Interviewer: What is the target?

Designer: A DUF4440 domain-containing protein from Actinomycetes, possibly just one domain of it. The site is mostly strands, with exposed valines beside polar residues and a few loops.

Interviewer: The target sequence is: MSEPEARAEVERQHRVLEGWLSGSLPRTAFGEFADAHEPEFTLVGADGVVLGREELLAAVERGYGAAPDLRIAVSEVRLVAEAGPVLVVTFLERHEGAGGRARRATAVLVRAPGGGLRWRHLQETWVAGQRWNTA

The starting minibinder is: MKTPEERLKEYALAMIKAIEKQGDYLVEATGNPEIKKILKKEMKKYAFIDVKAELTDEEFEKVLDRALREVAEENGLDLEEVKKLFEE

Predicted structure:
């Protein structure tokens, strides 16, 4: 099973996202986040927002340094299916320093020809009910 | 302010679109129809978990039923296919 490899990529991606949004990475590092996404990538956000790759990248790029105290913790990574180059992975994603919210995530990762895993799909749901807090 | 029904509708539509787009791609890319079924199961497993926590089982079933009917009607989708996607 490729679970350790999937865990490493989930952790890497969220470490890069954390560094970008907190401003701890230089702006020249955007490619470390951006290049991991397949052209047909889709995100279903916890609030039901649907973004393609370009929409996600534009939003993340605009968010550089916007959350200086943000920390992102990933846990409970599970490889739930693998077929050829495709992996289906689930994990828990907790954002700290920004209200302590947690998300359950399902991701589709695809093996790149040159090695590594690239993101094809990410779907998130809120773990804790913030019922009417959707600002 | 979003009601539980509004949150269910938005998320359900997003799931439907994602499953159609990504599921069909995965079957084509792997030649394995089981990968789409597994993706559906995992996407559904945690779907609506926050709304479920706010409602009784009976309330949730009623709100989900209304939400799926409205999603199907508003988007020109087959209600039976929409319901099937969210059944166990």
């Amino acid at each position: 099973m490729s679970e350790p490899e999937a865990r490493a990529e989930v952790e890497r991606q969220h470490r890069v996202l954390e560094g970008w949004l907190s401003g701890s990475l230089p702006r020249t590092a955007f490619g470390e986040f951006a290049d991991a996404h397949e052209p047909e990538f889709t995100l279903v956000g916890a609030d039901g927002v649907v973004l393609g790759r370009e929409e996600l990248l534009a939003a993340v790029e605009r968010g550089y340094g916007a959350a200086p105290d943000l920390r992102i913790a990933v846990s409970e990574v599970r490889l739930v299916a693998e077929a050829g180059p495709v992996l289906v992975v689930t994990f828990l994603e907790r954002h700290e320093g920004a209200g302590g919210r947690a998300r359950r995530a399902t991701a589709v990762l695809v093996r790149a020809p040159g090695g590594g895993l690239r993101w094809r799909h990410l779907q998130e749901t809120w773990v804790a009910g913030q019922r009417w807090n959707t600002a | 302010m979003k009601t539980p029904e509004e949150r269910l509708k938005e998320y359900a539509l997003a799931m439907i679109k994602a499953i159609e787009k990504q599921g069909d791609y995965l079957v084509e890319a792997t030649g394995n129809p089981e990968i789409k079924k597994i993706l559906k199961k995992e996407m559904k497993k945690y779907a609506f978990i926050d709304v479920k926590a706010e409602l009784t089982d009976e309330e949730f079933e009623k709100v989900l039923d209304r939400a799926l009917r409205e999603v199907a009607e508003e988007n020109g989708l087959d209600l039976e296919e929409v319901k099937k996607l969210f059944e166990e």

How do they meet?

Designer: Mainly through the binder's first two helices. All structures and binding outcomes here are computed, with no experiment behind them. Each round is compared with the parent, the best design so far.

Interviewer: What does the swap K21P do?

Designer: It is predicted to bind far worse. Binder Lys21, in helix 1, forms a salt bridge with target Glu40 and rests against Thr42. The variant has no reliable placement, perhaps because proline both removes the charge and disrupts the helix.

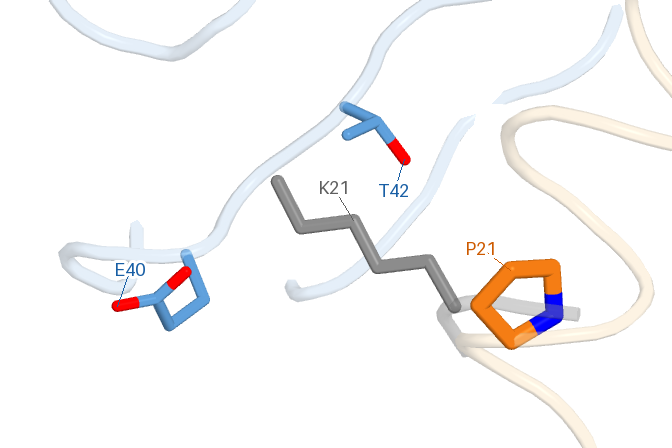
K21P overlaid on the parent's pose near target Glu40 and Thr42, with the old side chain gray, the new orange and target residues blue. These views use one predicted model apiece and draw its polar contacts as dashes; the text goes by what most predictions agree on, which may be fewer bonds.

Interviewer: And Y25I, along the same helix?

Designer: The predicted effect is strongly negative. Binder Tyr25 lies against target Arg120, and with isoleucine the docking becomes uncertain. A short, branched side chain may lack the necessary reach.

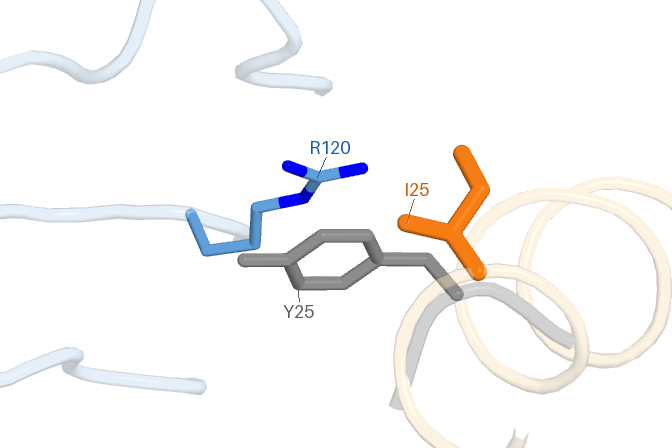
Y25I overlaid on the parent's pose beside target Arg120.

Interviewer: What about Y11I, T30M and M43Y together?

Designer: They come out far behind in the prediction, without a dependable pose. In the parent, Tyr11 hydrogen-bonds to target Gln123 and the Glu124 backbone, Thr30 touches target Ala83 and Val86, and Met43 meets target Gln123. Isoleucine lacks tyrosine's hydroxyl, but no swap can be singled out.

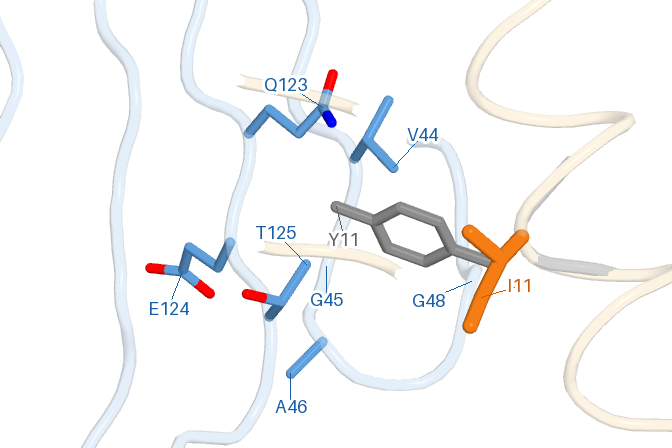
Y11I overlaid on the parent's pose near target Val44, Gln123, Glu124 and Thr125.

Interviewer: And T3Y, T30R and E42H?

Designer: That set is computed to be highly unfavorable, and its pose is unresolved. Binder Thr3, in a loop, has no lasting contact to lose. Thr30 faces a nonpolar patch that may suit arginine poorly, while Glu42 lies against target Val80 and Thr90. The starting design remains the parent.

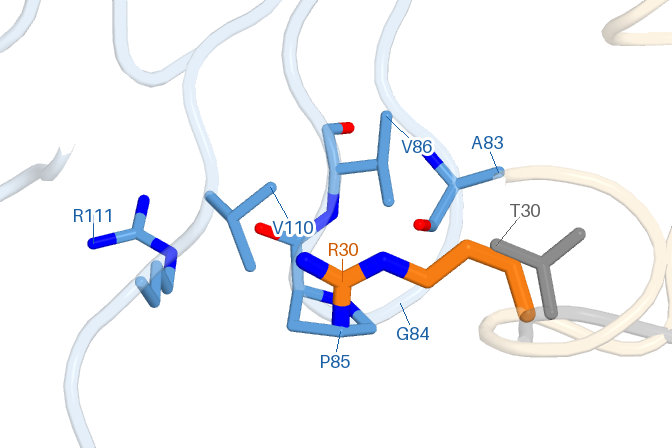
T30R overlaid on the parent's pose near target Ala83, Pro85 and Val86.

Interviewer: How does Y25W fare?

Designer: It is predicted to bind better and becomes the parent. Tryptophan keeps tyrosine's contact with target Arg120 and also reaches Val86 and Val110. Its larger ring probably covers more nonpolar surface.

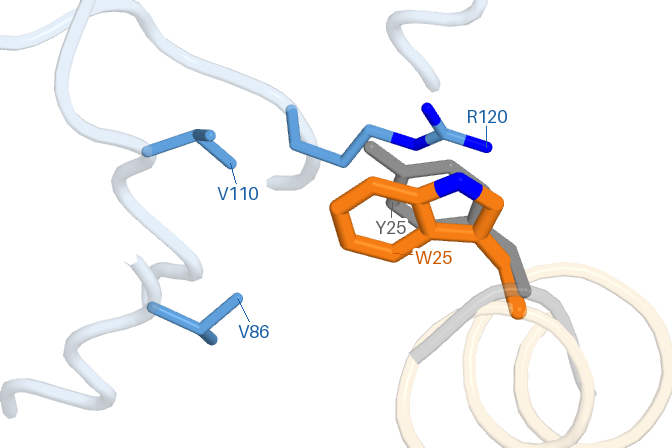
Y25W with target Val86, Val110 and Arg120.

Interviewer: What of A14G, Q22H and A29E, all in helix 1?

Designer: The predicted effect is positive, so all three carry forward. Gly14 only grazes target Val44, which alanine rested on. His22 keeps glutamine's hydrogen bonds to target Thr42 and Arg120 but loses the one to the Glu40 backbone. Glu29 reaches target Pro85, where alanine had no stable contact. Their individual contributions are unknown.

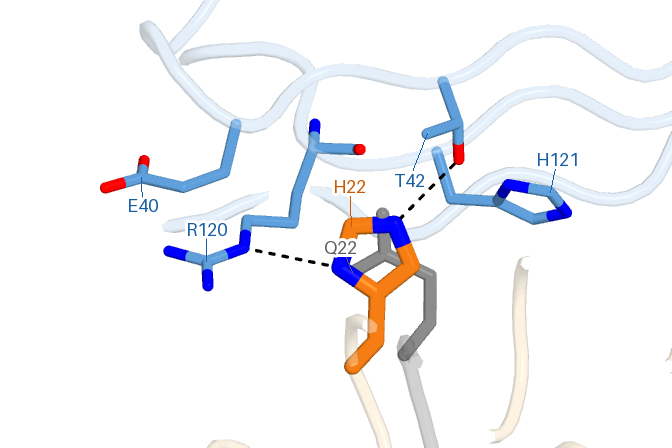
Q22H with target Glu40, Thr42, Arg120 and His121.

Interviewer: And I38L, in helix 2?

Designer: It comes out behind in the prediction. Leucine keeps isoleucine's contact with target Ala81 and adds Val80, while binder Ile35 loses target Ala83. The different branching may disturb neighboring packing.

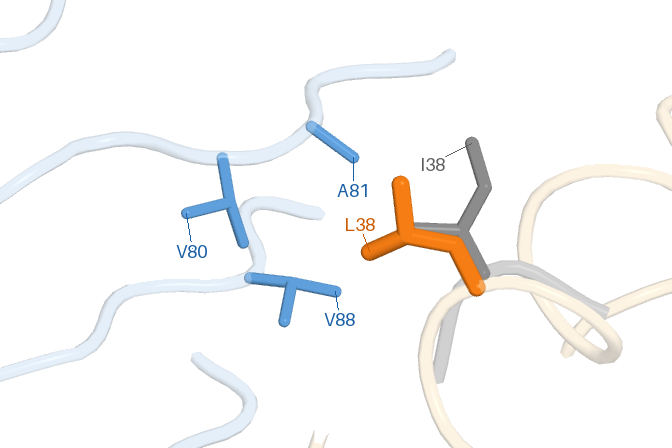
I38L with target Val80, Ala81 and Val88.

Interviewer: What happens with K2Y?

Designer: It is predicted to bind worse. Binder Lys2, in the opening loop, brushes target Asp47, whereas tyrosine makes no lasting contact. A positive charge may be useful near that acid.

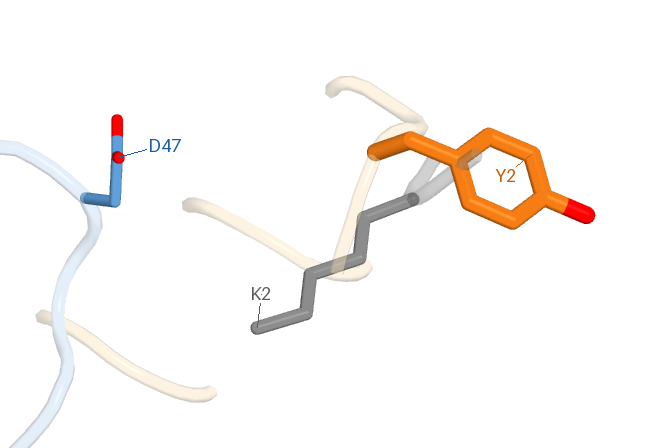
K2Y with target Asp47.

Interviewer: And K40F, in helix 2?

Designer: It comes out far ahead in the prediction and is the new parent. Neither lysine nor phenylalanine holds a target contact here. Elsewhere, binder Lys2 settles against target Asp47, and binder Tyr11 shifts from target Val44, Gln123 and Glu124 toward Ala46 and Asp47. The effect may be indirect, through the binder's own packing, but the contacts don't establish that.

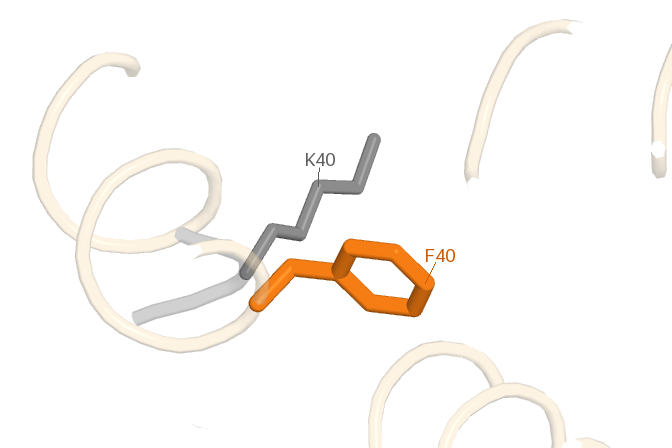
K40F, with no target residue close enough to be drawn.

Interviewer: What about R7E, H22D and I38M?

Designer: Together they are computed to be very unfavorable. Binder position 7 loses target Asp47, plausibly through charge repulsion. Asp22 forms a salt bridge with target Arg120 but gives up histidine's contacts with Glu40, Thr42 and His121. Met38 still touches target Ala81. The blame can't be divided, but a new salt bridge evidently guarantees nothing.

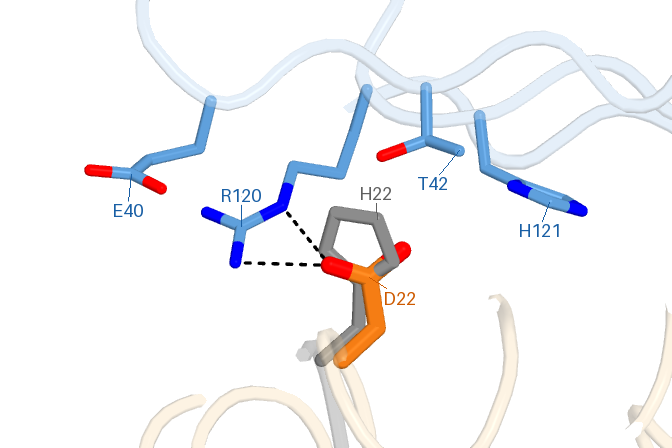
H22D with target Glu40, Thr42, Arg120 and His121.

Interviewer: What does M43N change?

Designer: The predicted effect is neutral, so the parent stays. Asparagine retains methionine's packing and backbone hydrogen bond with target Gln123, and trades contact with Thr106 for a hydrogen bond to His121. Those changes may cancel out.

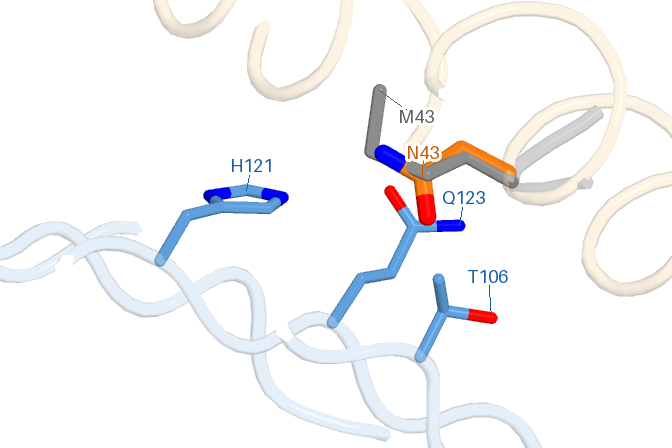
M43N with target Thr106, His121 and Gln123.

Interviewer: And T30I alone?

Designer: It is predicted to bind much worse. Isoleucine keeps target Val86 but exchanges Ala83 for Pro85, and distant binder residues Lys2 and Tyr11 lose target Asp47. Extra bulk may displace helix 1, which would also fit the earlier rounds containing methionine or arginine here.

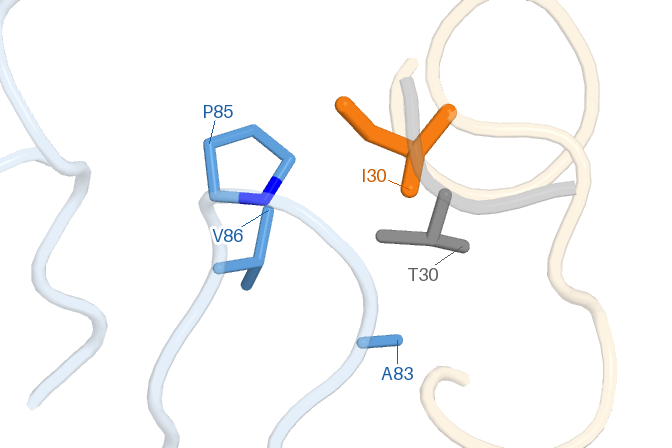
T30I with target Ala83, Pro85 and Val86.

Interviewer: How about W25R?

Designer: It comes out about level in the prediction, and tryptophan stays. Arginine loses target Val86 and Val110 and lies against Arg120 despite their like charges. Binder Glu29 gains a salt bridge to that target arginine, which may compensate. Like tyrosine and tryptophan, the new side chain has more reach than isoleucine.

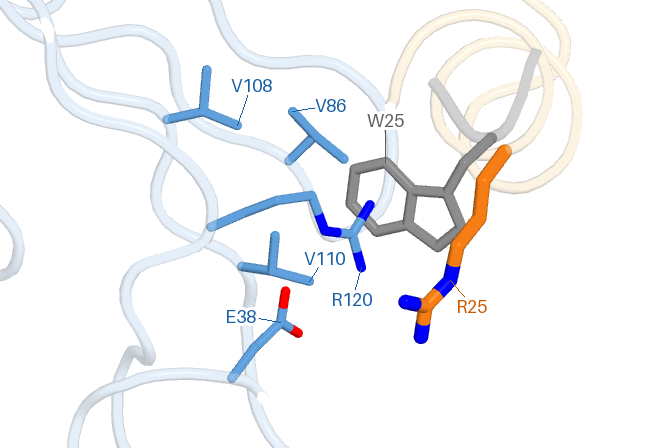
W25R with target Val86, Val110 and Arg120.

Interviewer: And E10Y, E42F and I49S?

Designer: The set is computed to be neutral and isn't kept. Binder Tyr10 touches target Gly48 as glutamate did, Phe42 adds target Thr90 to Val80, and Ser49 loses isoleucine's faint contact with target Ala128. Opposing effects could be hidden here.

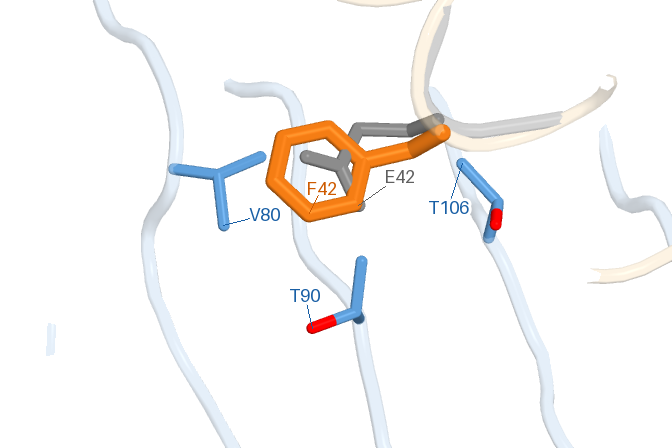
E42F with target Val80, Thr90 and Thr106.

Interviewer: What comes of K2I, E42H and A47N?

Designer: The predicted effect is strongly negative. Binder Asn47 hydrogen-bonds to target Gln123 and Thr125, which alanine only skimmed, and His42 adds target Thr90. But Ile2 loses lysine's hydrogen bond to the target's Asp47 backbone, and binder Tyr11 also leaves that loop. This echoes K2Y, though the cause isn't isolated.

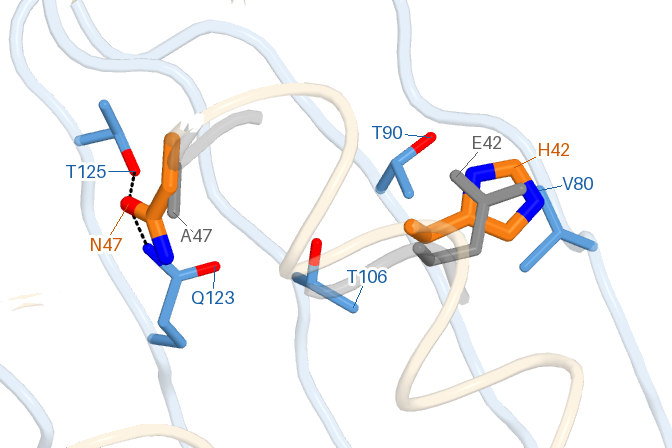
E42H and A47N with target Val80, Thr90, Gln123 and Thr125.

Interviewer: And E10R?

Designer: It is predicted to bind about the same, so it isn't adopted. Arginine keeps contact with target Gly48 and hydrogen-bonds to the Asp47 backbone, while binder Lys2 loses its bond there. One donor seems simply to replace another.

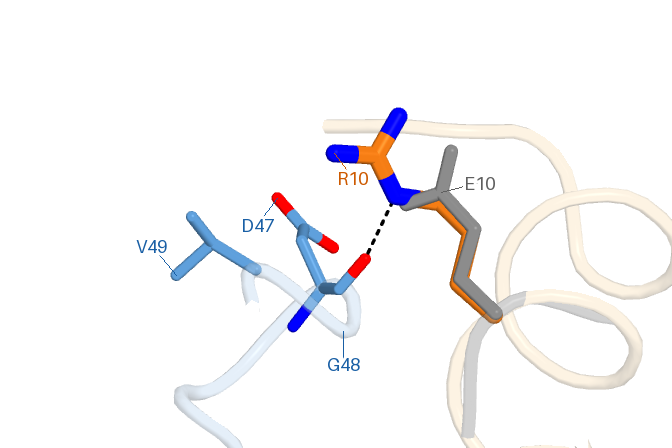
E10R with target Asp47, Gly48 and Val49.

Interviewer: What does Y46F do?

Designer: The predicted effect is negligible, and the parent stands. In helix 2, phenylalanine preserves tyrosine's contact with target Arg104 and its backbone hydrogen bond with Thr125, and adds Thr90. The hydroxyl appears dispensable.

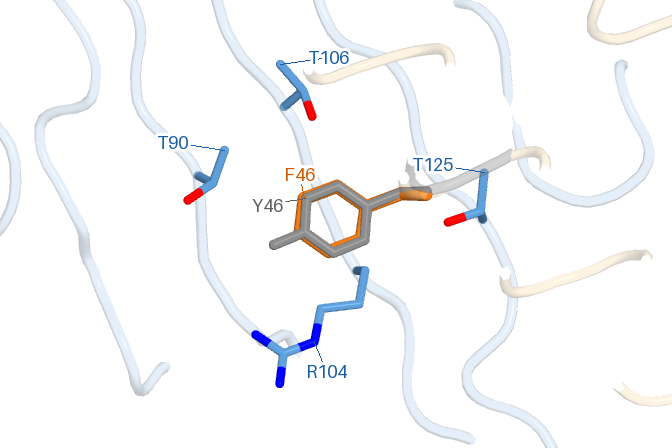
Y46F with target Thr90, Arg104 and Thr125.

Interviewer: Which design is best overall?

Designer: The one carrying A14G, Q22H, Y25W, A29E and K40F. It is predicted to bind far better than the start, with a confidently modelled interface. Its sequence is: MKTPEERLKEYALGMIKAIEKHGDWLVEETGNPEIKKILFKEMKKYAFIDVKAELTDEEFEKVLDRALREVAEENGLDLEEVKKLFEE

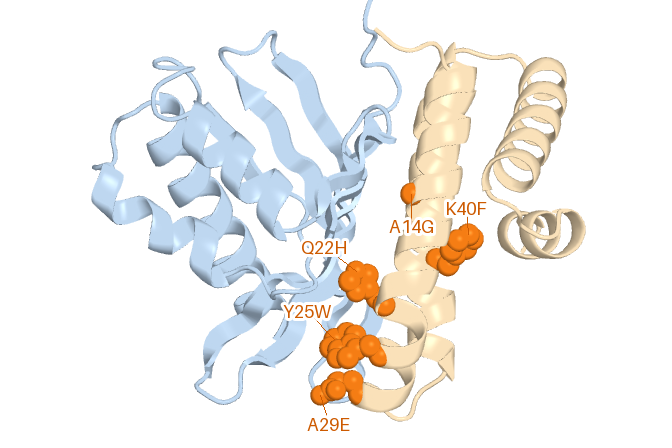
The final complex, with the target pale blue, the binder pale orange and side chains that differ from the start as orange spheres.

Interviewer: So what does this target want from a binder?

Designer: In helix 1, the predictions favor a long side chain at position 25 against target Arg120, with tryptophan ahead of tyrosine and arginine about matching tryptophan. They favor a small threonine at 30 beside target Ala83 and Val86. The best design also has Lys21 against target Glu40 and a hydrogen-bonding His22 at target Thr42 and Arg120, while its Lys2, Arg7 and Tyr11 gather around target Asp47.

In helix 2, nonpolar Ile35, Ile38 and Leu39 cover target Ala81, Val88 and Val108. Binder positions 43 and 46 make backbone hydrogen bonds with target Gln123 and Thr125, and tolerate asparagine and phenylalanine respectively. Phenylalanine is strongly favored over lysine at 40, despite having no steady target contact.

The predictions argue against proline at 21, isoleucine at 25, extra bulk at 30, leucine at 38 and tyrosine at 2. They also favor keeping the hold on the target's Asp47 loop over adding hydrogen bonds or salt bridges elsewhere.